User: An arginine on a target helix sits amid this antibody's binding loops. The target is an Immunity protein 35 domain-containing protein from Cytophagales, possibly just one domain.

Target sequence: MLTQEQAQVIALTFITNLAQQANRQYVILEDKIIEKPYAWVFPFNTREYAETGNIRAMVLGTGPIVVNRQTGAALMAPPMPIQQYLAQYEAALSPNPNLSEE

Starting Fv, each chain numbered sequentially: VH: QVQLVQSGAEVKKPGASVKVSCKASGYTFARHDTNWVRQAPGQGLEWMGWITPGLRRINYAQKVQGRVTMTADTSTSTAYMDLRSLRSDDTAVYYCARLPQKPGKKKKYSIDVWGQGTTVTVSS VL: DIVMTQTPLSLSVTPGQPASISCKSSQSLLNRLDDTYLYWYLQKPGQPPQLLIYEVSNRFSGVPDRFSGSGSGTDFTLKISRVEAEDVGIYYCMQLDSDSPTFGQGTKVEIK

A model of the two together, with the target as the first chain:
Amino acid sequence: MLTQEQAQVIALTFITNLAQQANRQYVILEDKIIEKPYAWVFPFNTREYAETGNIRAMVLGTGPIVVNRQTGAALMAPPMPIQQYLAQYEAALSPNPNLSEE
Amino acid sequence: QVQLVQSGAEVKKPGASVKVSCKASGYTFARHDTNWVRQAPGQGLEWMGWITPGLRRINYAQKVQGRVTMTADTSTSTAYMDLRSLRSDDTAVYYCARLPQKPGKKKKYSIDVWGQGTTVTVSS
Amino acid sequence: DIVMTQTPLSLSVTPGQPASISCKSSQSLLNRLDDTYLYWYLQKPGQPPQLLIYEVSNRFSGVPDRFSGSGSGTDFTLKISRVEAEDVGIYYCMQLDSDSPTFGQGTKVEIK
């Protein structure tokens, strides 16, 4: 199971690649990190927004980075309410609730 | 410490222009938006636009688009609002403001500061 | 543009009594990183507006605890638990959720 520190390194790598593609500077919003039994969730936005709170510096339409605690697999959540998405994410981790494969 | 100081009152005729200045102190002017808000006599608050100098971004209210130009001089920490083709219904108090924003990592505070207002009277 | 609609537009209150002001947005104010950018201002006679409540329910520095804000989505409320003489003025809600901030029409509060 990944610690926050281990998962955060993965999320930082993910957003660094996004930042290079977008020619921007992204940072993790550390006060908004979410812990779940199955995942770490790392919201992010521009360094300028994080430092100043100026909403004109925000990138809109991006979701947080979700890192699987067991595998370290990372993805960017779709632009929807995060708790709603996490319910879907968790359900997808339980592929076999009984005899569905028999 | 944080303040916005505006230029003085103006009396103009219809068809003229007015340029209102707004000098900021006590914060990093270029990194924050400066909003312009006006209030006609006995009326509510009407947002006119904002400028964020460091982002080189500007947004104007639709009602005044085409008649307003907002600029900023970061060397003097001064924002300007130039309103052209004045009409009698442009008579108002014009405010500059830094509207509330969440601070970055330290977060739990909001900054809200308004200039003292500049009365612009448009009459024949 | 998001239209902000306040009710009532005028309120006459006996000192010490509660007051409540409604603000409705024409669309949901959701999902700027879980923040709702809804604000309440008081404009006292002859003064610029001053911030009372930021982000729905947080009292700004120096604002008495008789002021409270609540709401979500499209429906927001400012409450004054006991109106005092110094609370007279015009109250505005404002949204910063879009790139074009908008104010409600204002609610004038008077002491009767």

What surrounds that arginine?

Expert: The target's Arg56 forms salt bridges with heavy Asp33 and light Asp99, and lies against heavy Trp50. All structures and outcomes here are computed, with none tested experimentally.

User: Step one pairs heavy K102H and D112A. Lys102 sits near the target's Lys32, while Asp112 makes no lasting contact. Is affinity likely to rise or fall?

Expert: Likely to rise, so both swaps enter the baseline. His102 rests against Lys32 and makes a backbone hydrogen bond with the target's Gly53, while Ala112 stays clear. Less charge repulsion may help, though neither swap is isolated.

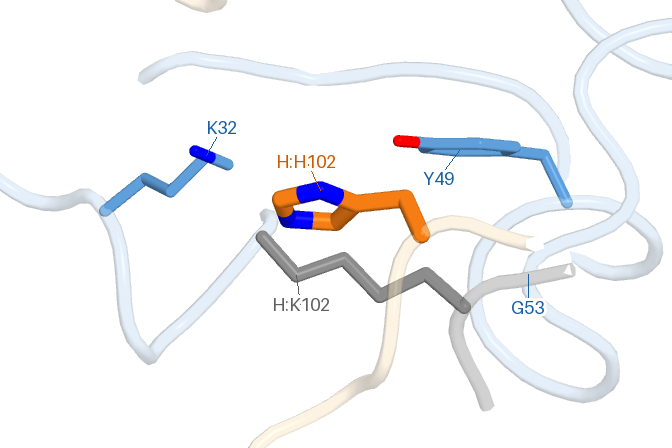
Heavy K102H near the target's Lys32, Tyr49 and Gly53, with the old side chain gray, the new orange and target residues blue. The close-ups each come from a single predicted structure, whose polar contacts are dashed; the text goes by what most predictions agree on, which may be fewer bonds.

User: Next come heavy Q101R and light N31S. Gln101 touches the target's Gly53 and Asn54 and hydrogen-bonds to Ile55's backbone. Asn31 grazes its Met80 and Pro81. Would this bind less well than the baseline?

Expert: Yes, far less well in the prediction, and no reliable arrangement emerges. Arginine may be too long here, but either swap could be responsible.

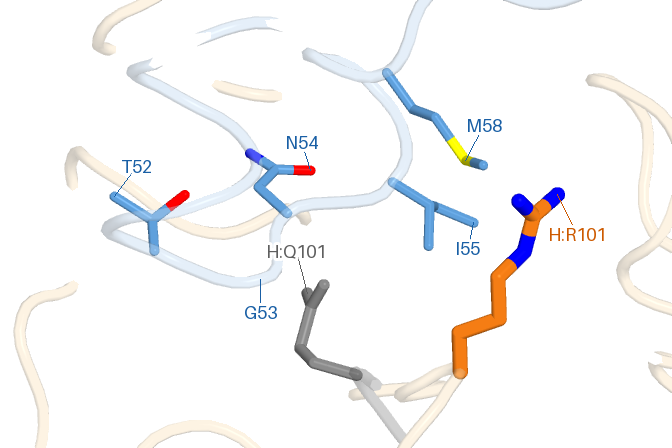
Heavy Q101R beside the target's Gly53, Asn54 and Ile55.

User: Heavy Arg31 forms salt bridges with the target's Glu48 and Glu51, touches Thr52 and bonds through its backbone to Asn54. With R31L, does the hold change?

Expert: Yes, the predicted hold is much weaker, and the complex becomes uncertain. The acidic pair probably needs the positive charge that leucine lacks.

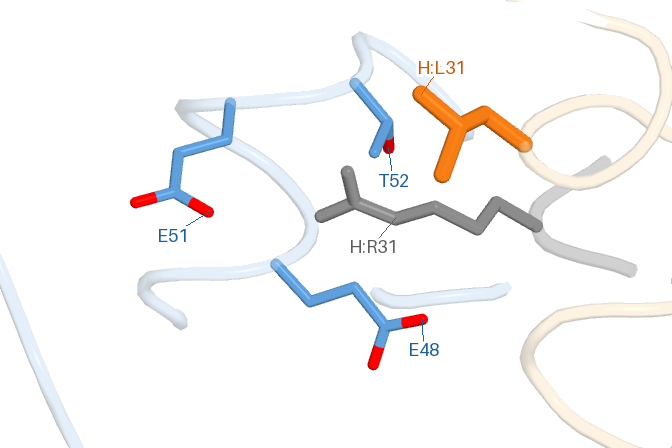
Heavy R31L by the target's Glu48, Glu51 and Thr52.

User: Heavy His32 leans on the target's Thr52. True or false: H32E weakens binding.

Expert: True, predicted binding is far weaker, with no dependable placement. A negative charge may be unwelcome near the target's acidic helix.

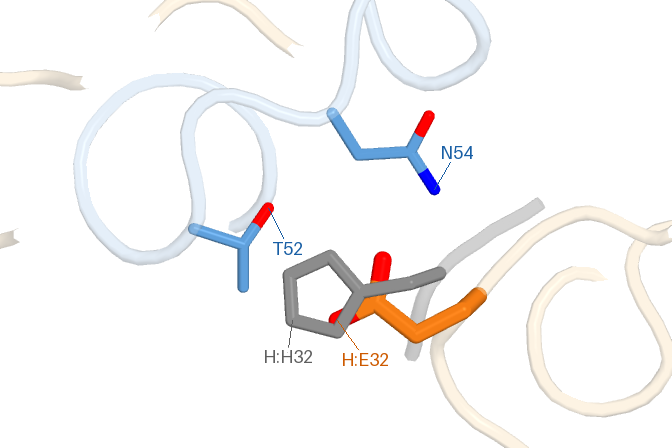
Heavy H32E near the target's Thr52 and Asn54.

User: Light Pro101 only brushes the target's Arg56. Is P101Y likely to gain or lose affinity?

Expert: Likely to lose a great deal, and the docking is unresolved. So faint a contact hardly explains that; proline may be shaping light CDR3.

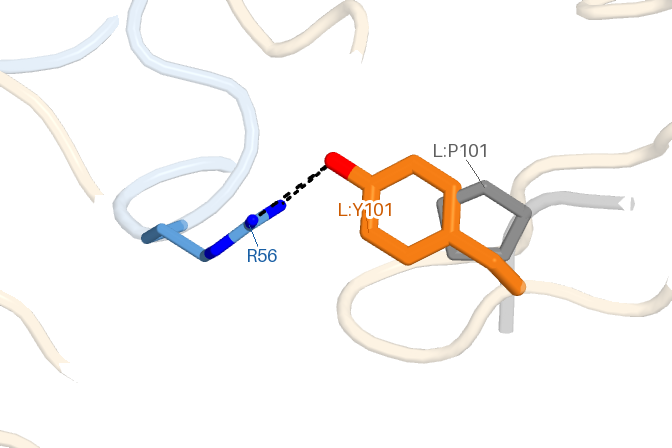
Light P101Y near the target's Arg56.

User: Light Tyr37 sits against the target's Ile55. Would Y37A bind less well?

Expert: Yes, it is expected to bind far less well, and no convincing complex forms. Alanine probably leaves the greasy Ile55 uncovered.

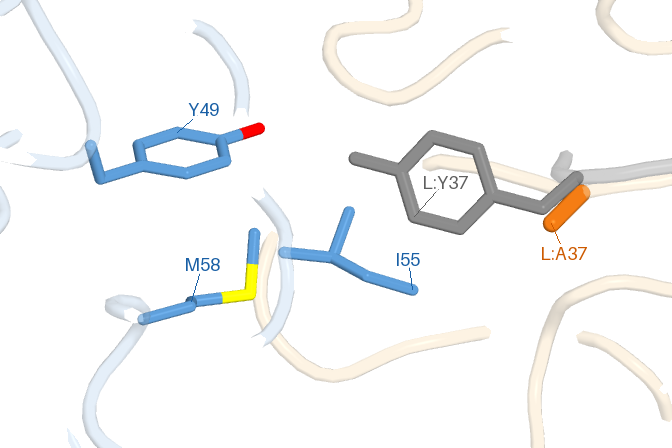
Light Y37A facing the target's Tyr49, Ile55 and Met58.

User: Heavy Gly104 has no persistent target contact. If we swap in G104T, does the binder hold on differently?

Expert: Yes, it holds on far better in the prediction and becomes the baseline. Thr104 meets the target's Thr52, light Tyr37 reaches its Met58, and light Leu96's backbone bonds to its Arg56, although heavy Asp33 and Leu55 lose Arg56. Threonine may steady the loop while adding contact.

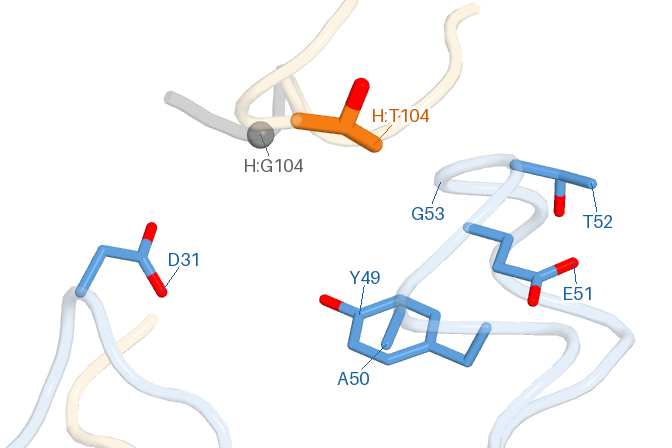
Heavy G104T beside the target's Ala50, Glu51 and Thr52.

User: Now heavy Q101T with light R32I. Gln101 touches the target's Gly53, while Arg32 touches its Pro79 and bonds to Gly61's backbone. True or false: binding weakens.

Expert: False, predicted binding strengthens, and both swaps are kept. Thr101 retains Gly53, Ile32 lies against the target's Thr62 and Pro79, and light Leu33 gains a backbone bond to its Lys32. Isoleucine plausibly suits this largely nonpolar patch, but the credit cannot be divided.

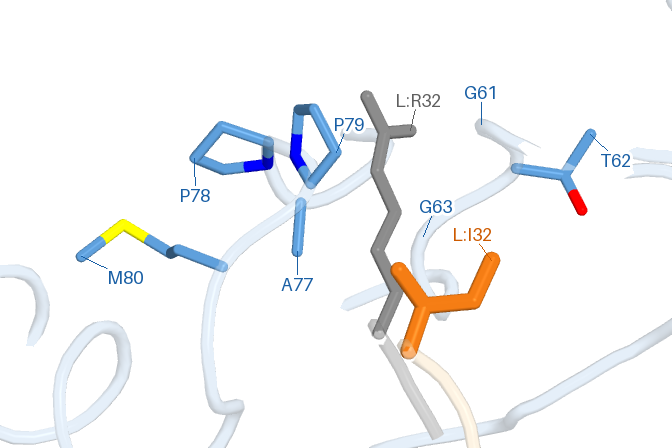
Light R32I near the target's Gly61, Thr62 and Pro79.

User: Light Asp34 rests on the target's Ile82. Does D34F look likely to gain or lose affinity?

Expert: Likely to lose it. Phe34 contacts the target's Lys32 and Pro43 instead, while light Leu33 loses Lys32 and light Ile32 loses Thr62. The ring seems to displace its neighbors.

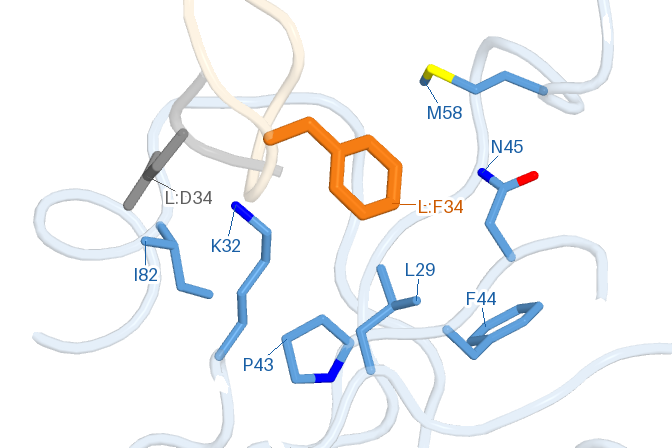
Light D34F among the target's Lys32, Pro43 and Ile82.

User: Heavy Arg31 still pairs with the target's Glu48 and Glu51. Would R31W bind less well than the baseline?

Expert: Yes, less well, as modelled. Trp31 keeps only the backbone bond to the target's Asn54, and light Asp99 loses its salt bridge to Arg56. As with leucine, nonpolar bulk apparently cannot replace the charge.

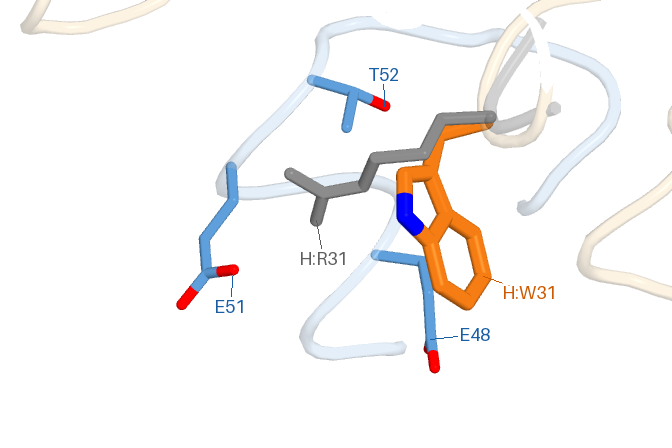
Heavy R31W by the target's Glu48, Glu51 and Thr52.

User: Heavy Ser110 makes no regular contact with the target. Does S110V alter the hold?

Expert: Yes, the computed hold improves, making this the baseline. Val110 stays off the target too, so the effect is presumably indirect, perhaps through loop shape. Heavy Thr104 trades the target's Thr52 for a bond to Ala50's backbone, and light Asp34 engages its Pro81 and Ile82's backbone.

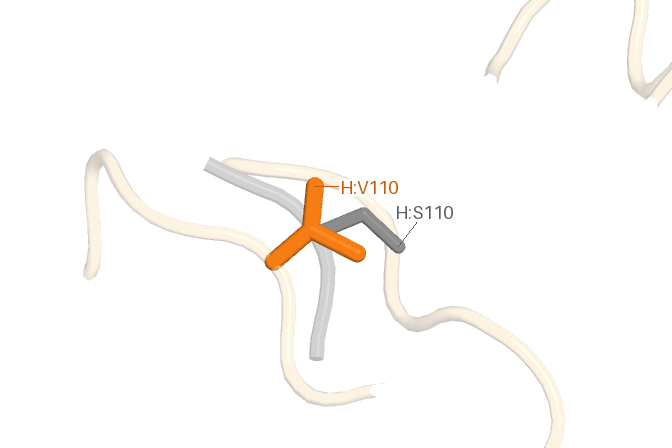
Heavy S110V, with no target residue close enough to draw.

User: Heavy Arg57 hydrogen-bonds to the backbone of the target's Arg56. True or false: R57F makes a weaker binder.

Expert: False, predicted binding barely shifts, and the baseline stays. Phe57 has no stable contact, suggesting that bond matters little.

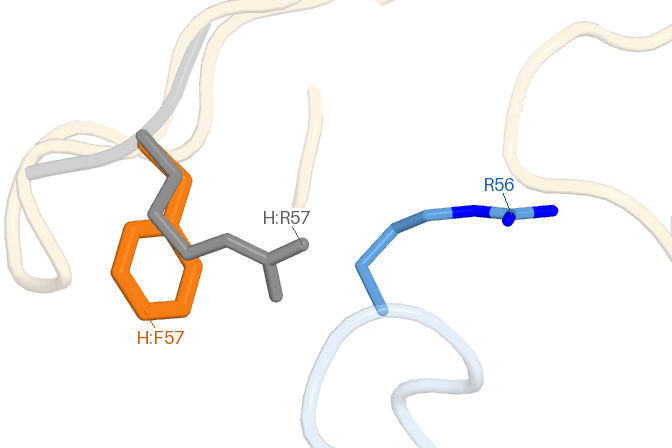
Heavy R57F near the target's Arg56.

User: Take heavy L55N with light L33M. Leu55 touches the target's Ala57. Leu33 nestles among its Leu29, Lys32, Tyr49 and Met58, with a backbone bond to Lys32. Is affinity likely to rise or fall?

Expert: Likely to fall sharply. Asn55 loses contact, Met33 moves to the target's Pro43, Pro64 and Ile82, and light Asp34 loses Pro81 and Ile82. Leaving leucine's pocket may be costly, though either swap could contribute.

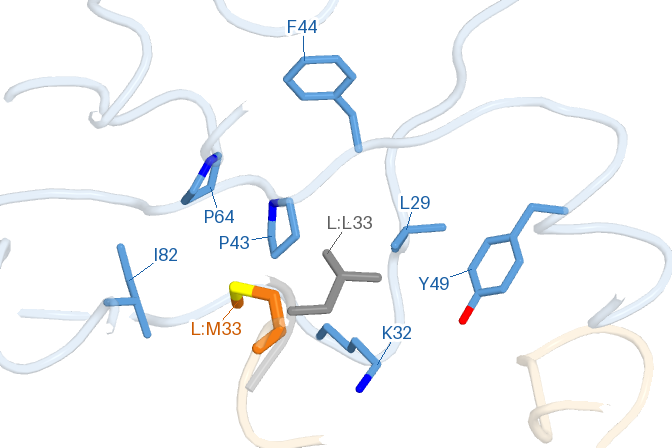
Light L33M near the target's Leu29, Pro43, Tyr49 and Ile82.

User: Heavy Arg98 just skims the target's Asn54. Would R98L bind less well?

Expert: Yes, weaker binding is predicted. Leu98 makes no lasting contact, and light Ile32, Leu33 and Asp34 lose the target's Leu60, Tyr49 and Pro81 respectively. Arginine may support heavy CDR3 from its base.

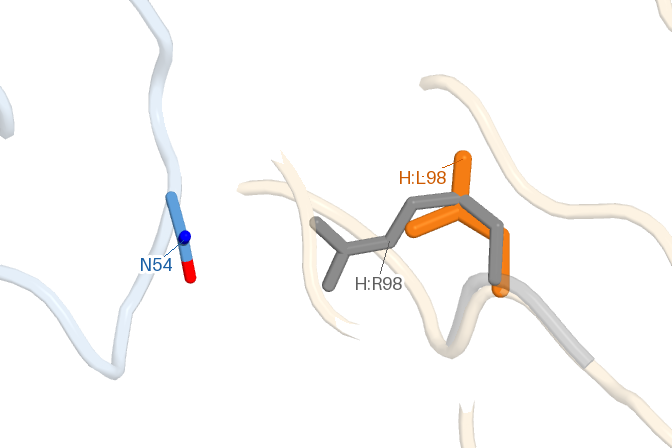
Heavy R98L near the target's Asn54.

User: Heavy His102 lies against the target's Tyr49 and shares a backbone bond with its Gly53. With H102Y, is the hold any different?

Expert: Yes, the modelled hold is far weaker. Tyr102 keeps the backbone bond but loses Tyr49, while light Tyr37 loses the target's Met58 and light Leu96 loses Arg56. The larger ring probably fits poorly.

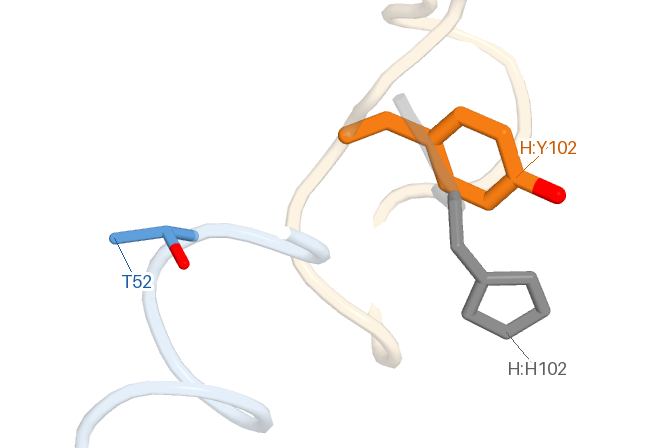
Heavy H102Y near the target's Thr52, with the old binder overlaid on the new pose.

User: Which design comes out best?

Expert: The baseline carrying heavy Q101T, K102H, G104T, S110V and D112A with light R32I. It is predicted to bind far better than the start, with a confidently modelled interface.

Final sequence: VH: QVQLVQSGAEVKKPGASVKVSCKASGYTFARHDTNWVRQAPGQGLEWMGWITPGLRRINYAQKVQGRVTMTADTSTSTAYMDLRSLRSDDTAVYYCARLPTHPTKKKKYVIAVWGQGTTVTVSS VL: DIVMTQTPLSLSVTPGQPASISCKSSQSLLNILDDTYLYWYLQKPGQPPQLLIYEVSNRFSGVPDRFSGSGSGTDFTLKISRVEAEDVGIYYCMQLDSDSPTFGQGTKVEIK

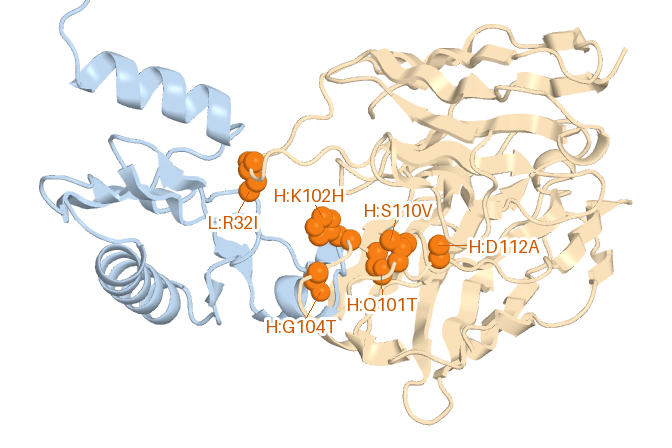
The final complex, target pale blue and binder pale orange, with changed side chains as orange spheres.

User: What does this target want from a binder?

Expert: The predictions favor arginine at heavy 31 for the target's Glu48 and Glu51, with heavy His32 on its Thr52. Heavy CDR3 does best with modest side chains: Thr101 and His102 by the target's Gly53, Thr104 by its Ala50, and Val110 away from the interface.

On the light chain, they favor nonpolar Ile32, Leu33 and Tyr37 around the target's Met58, and Asp34 bonding to its Ile82 and Gln83 backbones. Heavy Trp50 and light Asp99 flank the target's Arg56, though no step varies them.

They disfavor an uncharged heavy 31, an acidic heavy 32, bigger rings at heavy 102 or light 34, and a trimmed light Tyr37. Light Pro101 and heavy Arg98 also look worth keeping, despite their faint contacts.